Antibody design against a periplasmic protein of Campylobacter concisus

Our target was a periplasmic protein from Campylobacter concisus, or possibly one domain of it. The site was a largely helical surface with adjoining loops, carrying both nonpolar and charged side chains. Everything we say about binding comes from computed structures and computed outcomes, not from measurement.

The target sequence: MKKVLLFLAVIALNVSAVTSEEVEKSWDNMVNAMAEMRPVYTMKYANELRNQCLKGENCLACEKFIKIPIAAAGLAKFSDSKLGTKLLGMVESYANKIYDHGCHKIGCKAICDLAK

The starting antibody Fv: VH: QVQLQQSDAELVKPGASVKISCKASGYTITNYFIHWVKQKPEQGLEWIGYIYLKLGIVKYNEKFKGKATLTADKSSSTAYMQLNSLTSEDSAVYFCKMQGPGYWGQGTTLTVSS VL: DIVMTQSQKFMSTSLGNRVSVTCKASQNIRDGVAWFQQKPGQSPKTLIYSASTRASGVPDRFTGSGSGTDFTLTINNVQSEDLAEYFCQQIRQTPRTFGGGTKLEIK

Backbone model:
């Protein structure tokens, strides 16, 4: 076996630092902030989920992130909050990156199914 | 004006279950987080949990897991809290509340008496 | 769980006075506090959220201040209808927790 191939395989196997526990914590924090109508904190944790998806190999982060538009549509009914609009804008601006990473790079079924 | 209308007071026996309702006028309740709060004069206010049906999210205070079950029905625009295995410690006023600075329901008094 | 402490269980004041209700969190919650008013025989009403933001319809004489662990609800020009119990709640994390309440008497 070639030392270079083994070294590259070890590097590739070590690319994901994001655990499902970390993803669930960021999701819970985002939902908690949404439950109190707190835009700054909601956006903070939504951005964490985005980064967890794009920087890792844990499909759960990408799957959680694509659920945000569902919540945003309901929350847009609150006047003056702007939280729904902010969430929709963030999701739209990263949609292609999330799809490319989630489906093409790490093979998340739920993300690939968005194209169907 | 948004109002949360709760079901009437309940008098029940120990061991029974009860289902308290919370209906929003003017809104589709499933678009919002609905919180539930217990109040006893000597023990103050306790947060039970919230439900957000749009994403299928239910979150409980660990103290109330197994005691309370939160559900909601989109077609009737009503949230529900079921309390199981009732004891005298469950006698309280129970409120539903809209998320954030939202309105509180009028409260439902539950009396558990033998 | 984050413990919210209202050290003043009872306060008494006169019409027109200024009164301050305090609340302390057991850990830093930034601005993650809400204040509620409960008049005798009624459900709670939201006064302040995120430490200092008044809810819709709340008079300007109610102000909230503080951050971190120490929070204050100030009632200026106290009116007779301010006879109530006042609660703080941390809204930073689950489970939400309430202070023990402060009962305000108006003489």

The prefixes H: and L: mark the antibody's heavy and light chains, and residues without a prefix belong to the target. Numbering runs sequentially along each chain.

Design 1. We began with H:Y52D in CDR-H2, where the tyrosine lay against Ala71 and hydrogen-bonded to its backbone. The design was predicted to bind far worse than the start and could not be placed reliably on the target. A short, charged side chain was probably a poor substitute for a ring covering nonpolar surface.

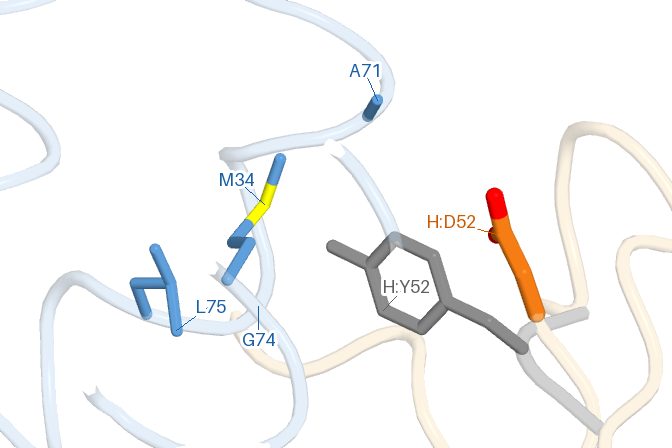
H:Y52D near Met34, Ala71, Gly74 and Leu75, with the old side chain gray, the new one orange and the target's residues blue. Dashes in these pictures mark polar contacts in a single prediction; the text follows the consensus of the predictions, so the two can differ.

Design 2. H:F33Q replaced a CDR-H1 phenylalanine that rested on Val31, Met34 and Ala35. The modelled interface was about as good as before, and we kept the start. Glutamine retained only Ala35, but H:Tyr52 picked up Leu75 and H:Pro101 reached Met37, which may have offset the losses.

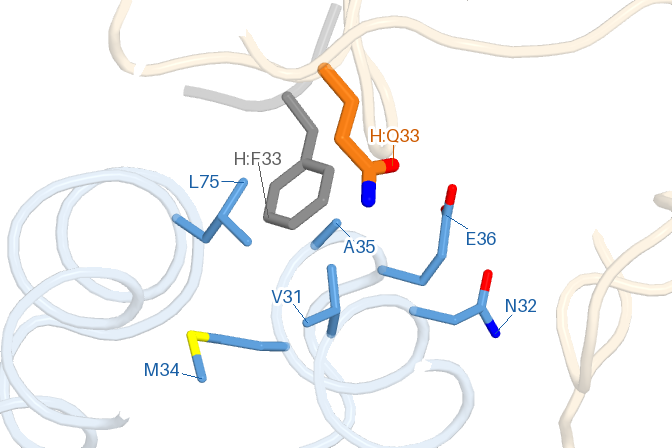
H:F33Q with Val31, Met34 and Ala35.

Design 3. In CDR-H3, H:G100R altered a glycine whose backbone hydrogen-bonded to that of Ala35. This was computed to be highly unfavorable, and no dependable binding pose emerged. So close an approach between backbones likely left no room for arginine.

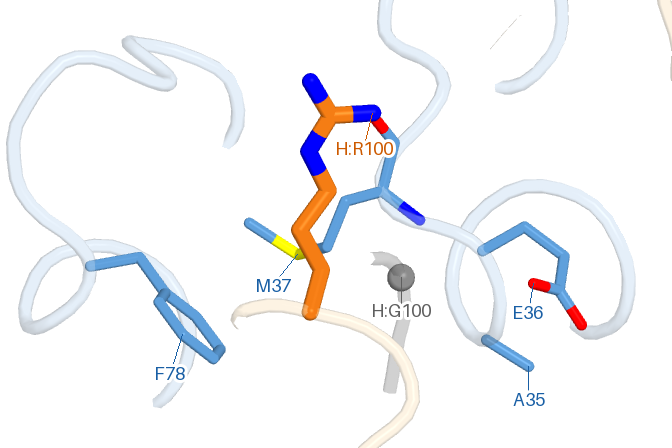
H:G100R overlaid on the earlier pose, beside Ala35, Glu36 and Met37.

Design 4. The backbone of Ala35 also had a hydrogen bond with H:His35 in CDR-H1, the site of H:H35W. The modelled interface deteriorated sharply, leaving the antibody's position uncertain. Tryptophan was presumably too bulky to preserve that bond.

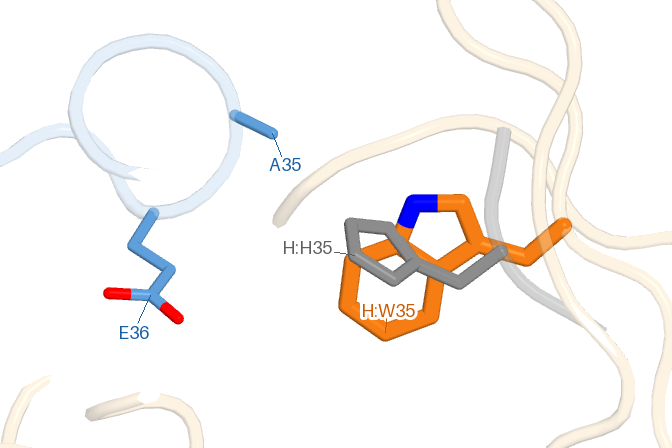
H:H35W next to Ala35 and Glu36.

Design 5. H:F33I took us back to the phenylalanine over Val31, Met34 and Ala35. Binding was predicted to be much worse, with no trustworthy pose. Since glutamine had been tolerated, losing the ring could hardly be the whole explanation; isoleucine's branch next to the backbone may have fitted badly.

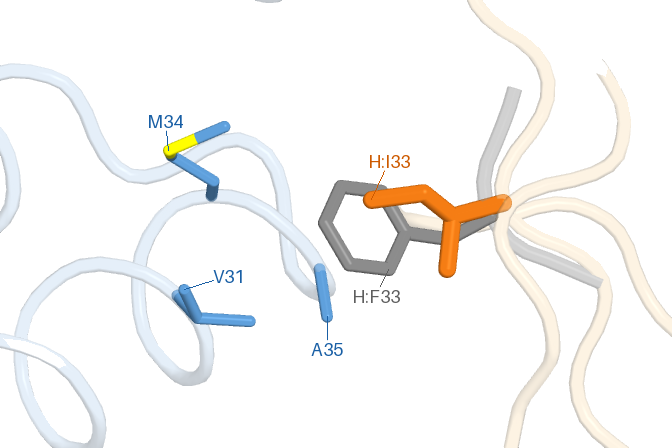
H:F33I superimposed on the earlier pose, with Val31, Met34 and Ala35.

Design 6. In CDR-L1, L:R30F replaced an arginine that leaned on Tyr41 and sat near the similarly positive Lys44. The change was computed to be roughly neutral, so the start remained the best design so far. Phenylalanine only grazed Tyr41, and L:Asp31 lost its hydrogen bond to that residue, perhaps cancelling any relief from repulsion.

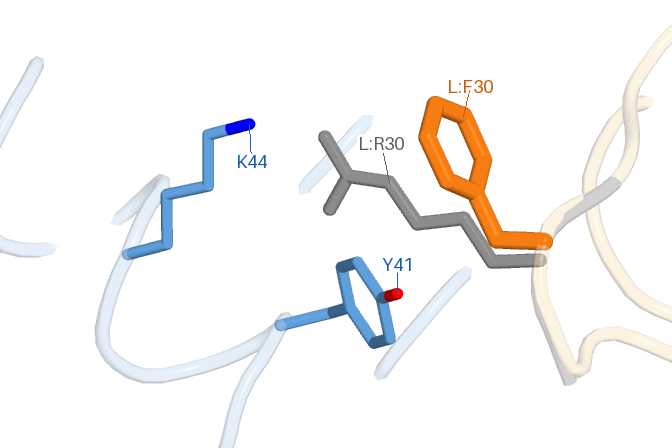
L:R30F beside Tyr41 and Lys44.

Design 7. H:Q99G removed a CDR-H3 side chain that contacted Ala35, Met37 and Phe78 and hydrogen-bonded to the Met34 backbone. The design was predicted to bind better, and we carried it forward. Glycine itself made little contact, but H:Gly100 traded its hydrogen bond with Ala35 for one with Glu36. H:Tyr32 gained a bond to the Phe78 backbone, while H:Tyr52 lost its bond to Ala71. The extra room or flexibility may have let the loop settle more comfortably.

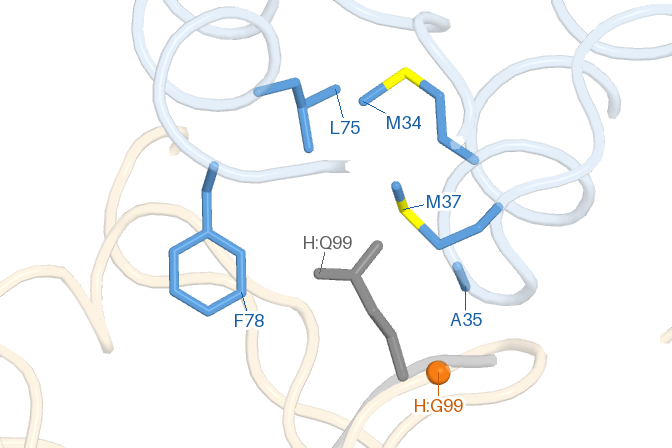
H:Q99G among Met34, Ala35, Met37 and Phe78.

Design 8. L:R96Q changed a CDR-L3 arginine that hydrogen-bonded to Asn32 and formed a salt bridge with Glu36. Predicted binding was essentially unchanged, and design 7 stayed the best design so far. Glutamine hydrogen-bonded to both partners, and H:Lys59 regained a salt bridge with Asp28. A neutral polar group therefore seemed sufficient here.

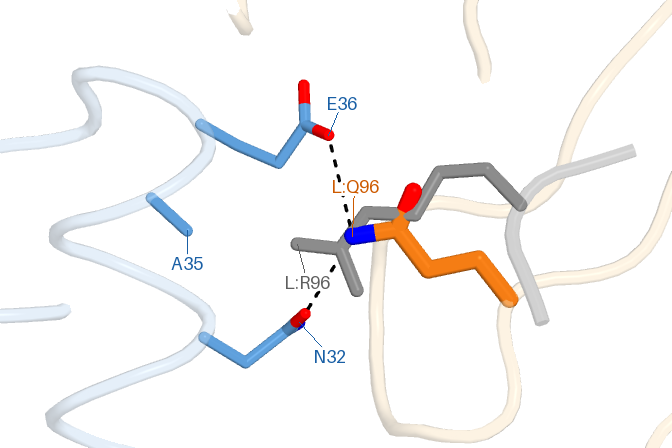
L:R96Q facing Asn32 and Glu36.

Design 9. With H:K54Y we replaced a CDR-H2 lysine that touched Ile70. The modelled interface deteriorated, and we dropped the mutation. Tyrosine reached Ala73 and Gly74 as well as Ile70, but H:Tyr52 came off Ala71 and H:Tyr32 lost its bond to Phe78. Those same losses had been tolerated in design 8, so the contacts did not fully explain this result.

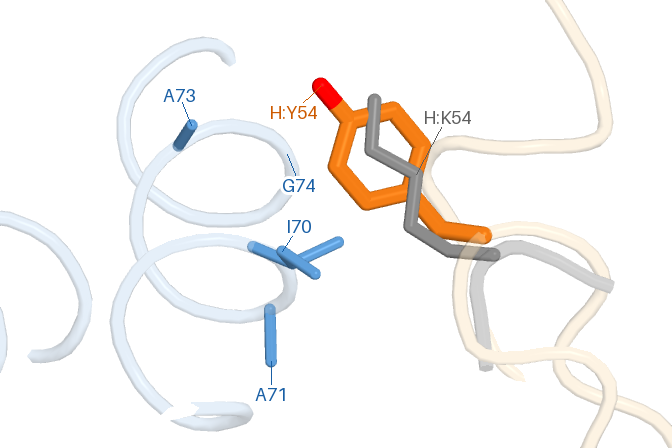
H:K54Y alongside Ile70, Ala73 and Gly74.

Design 10. H:N31D concerned a CDR-H1 asparagine lying against Gly74. The mutation was computed to be favorable and joined H:Q99G in the best design so far. Aspartate kept the Gly74 contact and added a salt bridge to Lys77, probably benefiting from a complementary charge in nearly the same shape. Elsewhere, H:Tyr32 lost its bond to Phe78, and L:Arg30 now lay near Arg38.

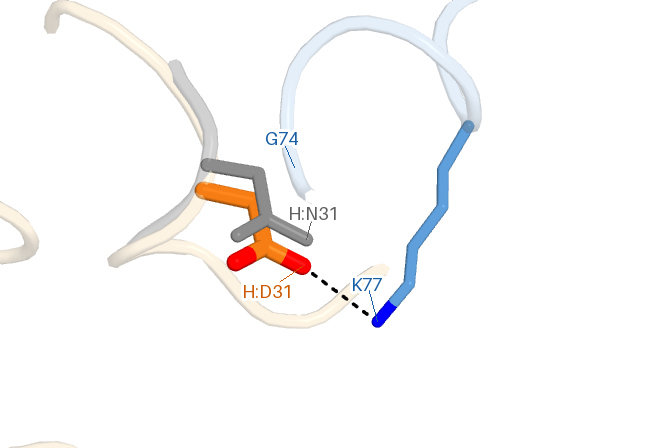
H:N31D with Gly74 and Lys77.

Design 11. L:G32R changed a CDR-L1 glycine that just brushed Arg38. The antibody was predicted to bind far worse, and its placement became unreliable. A large positive side chain probably both crowded and repelled Arg38.

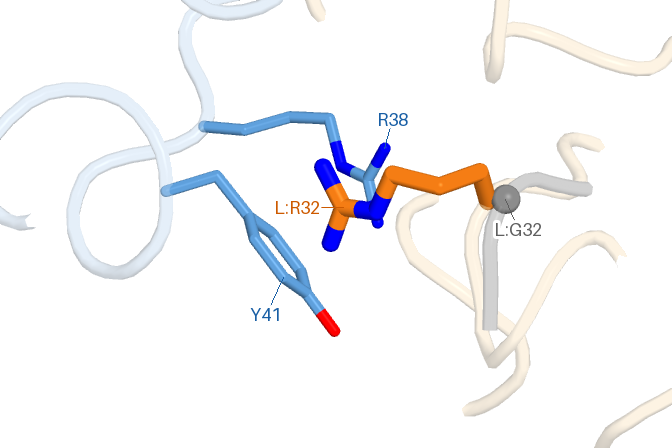
L:G32R laid onto the earlier pose, near Arg38 and Tyr41.

Design 12. H:F33I came up again, now on top of H:N31D/H:Q99G, where the phenylalanine still covered Val31, Met34 and Ala35. It was computed to be strongly unfavorable, once more without a credible pose. The apparent mismatch in shape had survived the changes nearby.

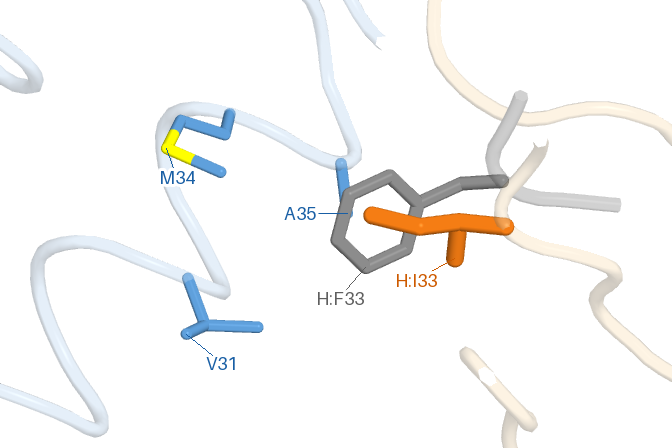
H:F33I against Val31, Met34 and Ala35.

Design 13. H:L55Q replaced the CDR-H2 leucine nestled against Trp27, Ile70 and Ala71. The modelled interface deteriorated greatly. Glutamine stayed against Ile70 and Ala71 and hydrogen-bonded to the Ile70 backbone, but it left Trp27, and the salt bridge from H:Asp31 to Lys77 disappeared. A hydrogen bond was apparently poor compensation for leucine's fit on this hydrophobic patch.

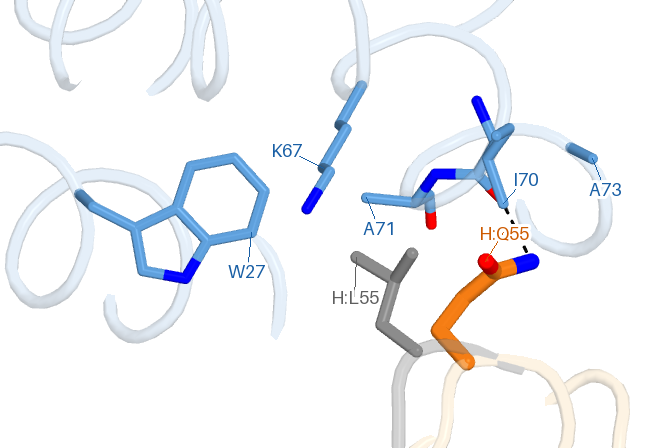
H:L55Q by Trp27, Ile70 and Ala71.

Design 14. L:R30E reversed the charge of the arginine resting on Tyr41, close to Arg38 and Lys44. The modelled interface improved, making this the best design so far. Glutamate kept Tyr41, formed a salt bridge with Arg38 and hydrogen-bonded to Tyr45. H:Gly100 now bonded to the Glu36 backbone, and L:Tyr49 met Met37. Because phenylalanine had made no difference on the starting design, the gain likely came from adding attraction as well as removing repulsion.

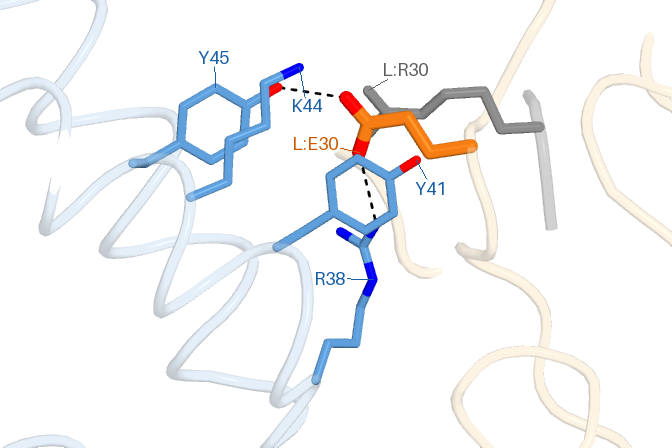
L:R30E amid Arg38, Tyr41, Lys44 and Tyr45.

Design 15. L:E30D shortened the glutamate that engaged Arg38, Tyr41 and Tyr45 by one methylene group. This design was predicted to bind much worse, so we kept glutamate. Aspartate touched and hydrogen-bonded to Tyr41 but lost Arg38 and Tyr45, and the backbone bond between H:Gly100 and Glu36 also went. The charge seemed to help only with enough reach.

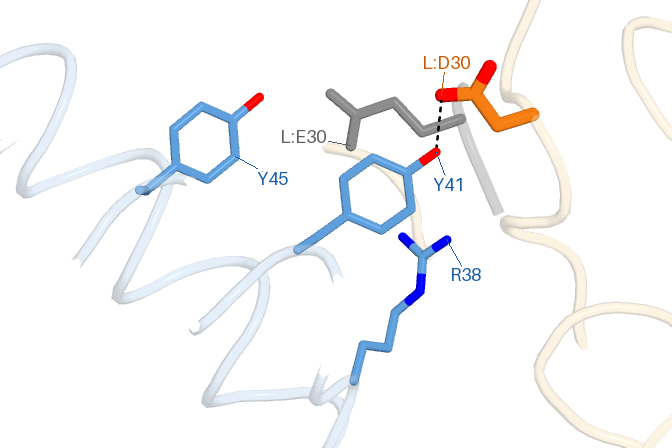
L:E30D with Arg38, Tyr41 and Tyr45.

The best design overall was design 14, carrying H:N31D/H:Q99G/L:R30E. It was predicted to bind far better than the start, and its interface was modelled with confidence.

Its sequence: VH: QVQLQQSDAELVKPGASVKISCKASGYTITDYFIHWVKQKPEQGLEWIGYIYLKLGIVKYNEKFKGKATLTADKSSSTAYMQLNSLTSEDSAVYFCKMGGPGYWGQGTTLTVSS VL: DIVMTQSQKFMSTSLGNRVSVTCKASQNIEDGVAWFQQKPGQSPKTLIYSASTRASGVPDRFTGSGSGTDFTLTINNVQSEDLAEYFCQQIRQTPRTFGGGTKLEIK

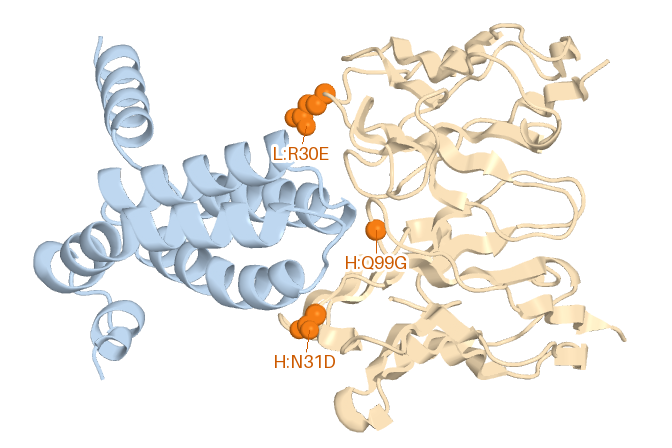
The final complex, with the target pale blue, the antibody pale orange and the side chains that differ from the start as orange spheres.

So what did this target want? The predictions favored acidic side chains opposite its positive ones: H:Asp31 for Lys77, and the longer L:Glu30 for Arg38, which also paired with L:Asp31. They favored nonpolar cover from H:Leu55 over Trp27 and Ile70, and from H:Tyr52 over Ala71. H:Phe33 covered Val31, Met34 and Ala35, although glutamine was tolerated there. Around Ala35 and Glu36 they favored a close approach, with H:Gly99, H:Gly100 and H:His35, while Asn32 and Glu36 accepted either L:Arg96 or glutamine as a polar partner.

They argued against bulky replacements for H:His35, H:Gly100, H:Lys54 and L:Gly32, against isoleucine in place of H:Phe33, against polar or charged substitutes for H:Leu55 and H:Tyr52, and against an acid too short to reach Arg38.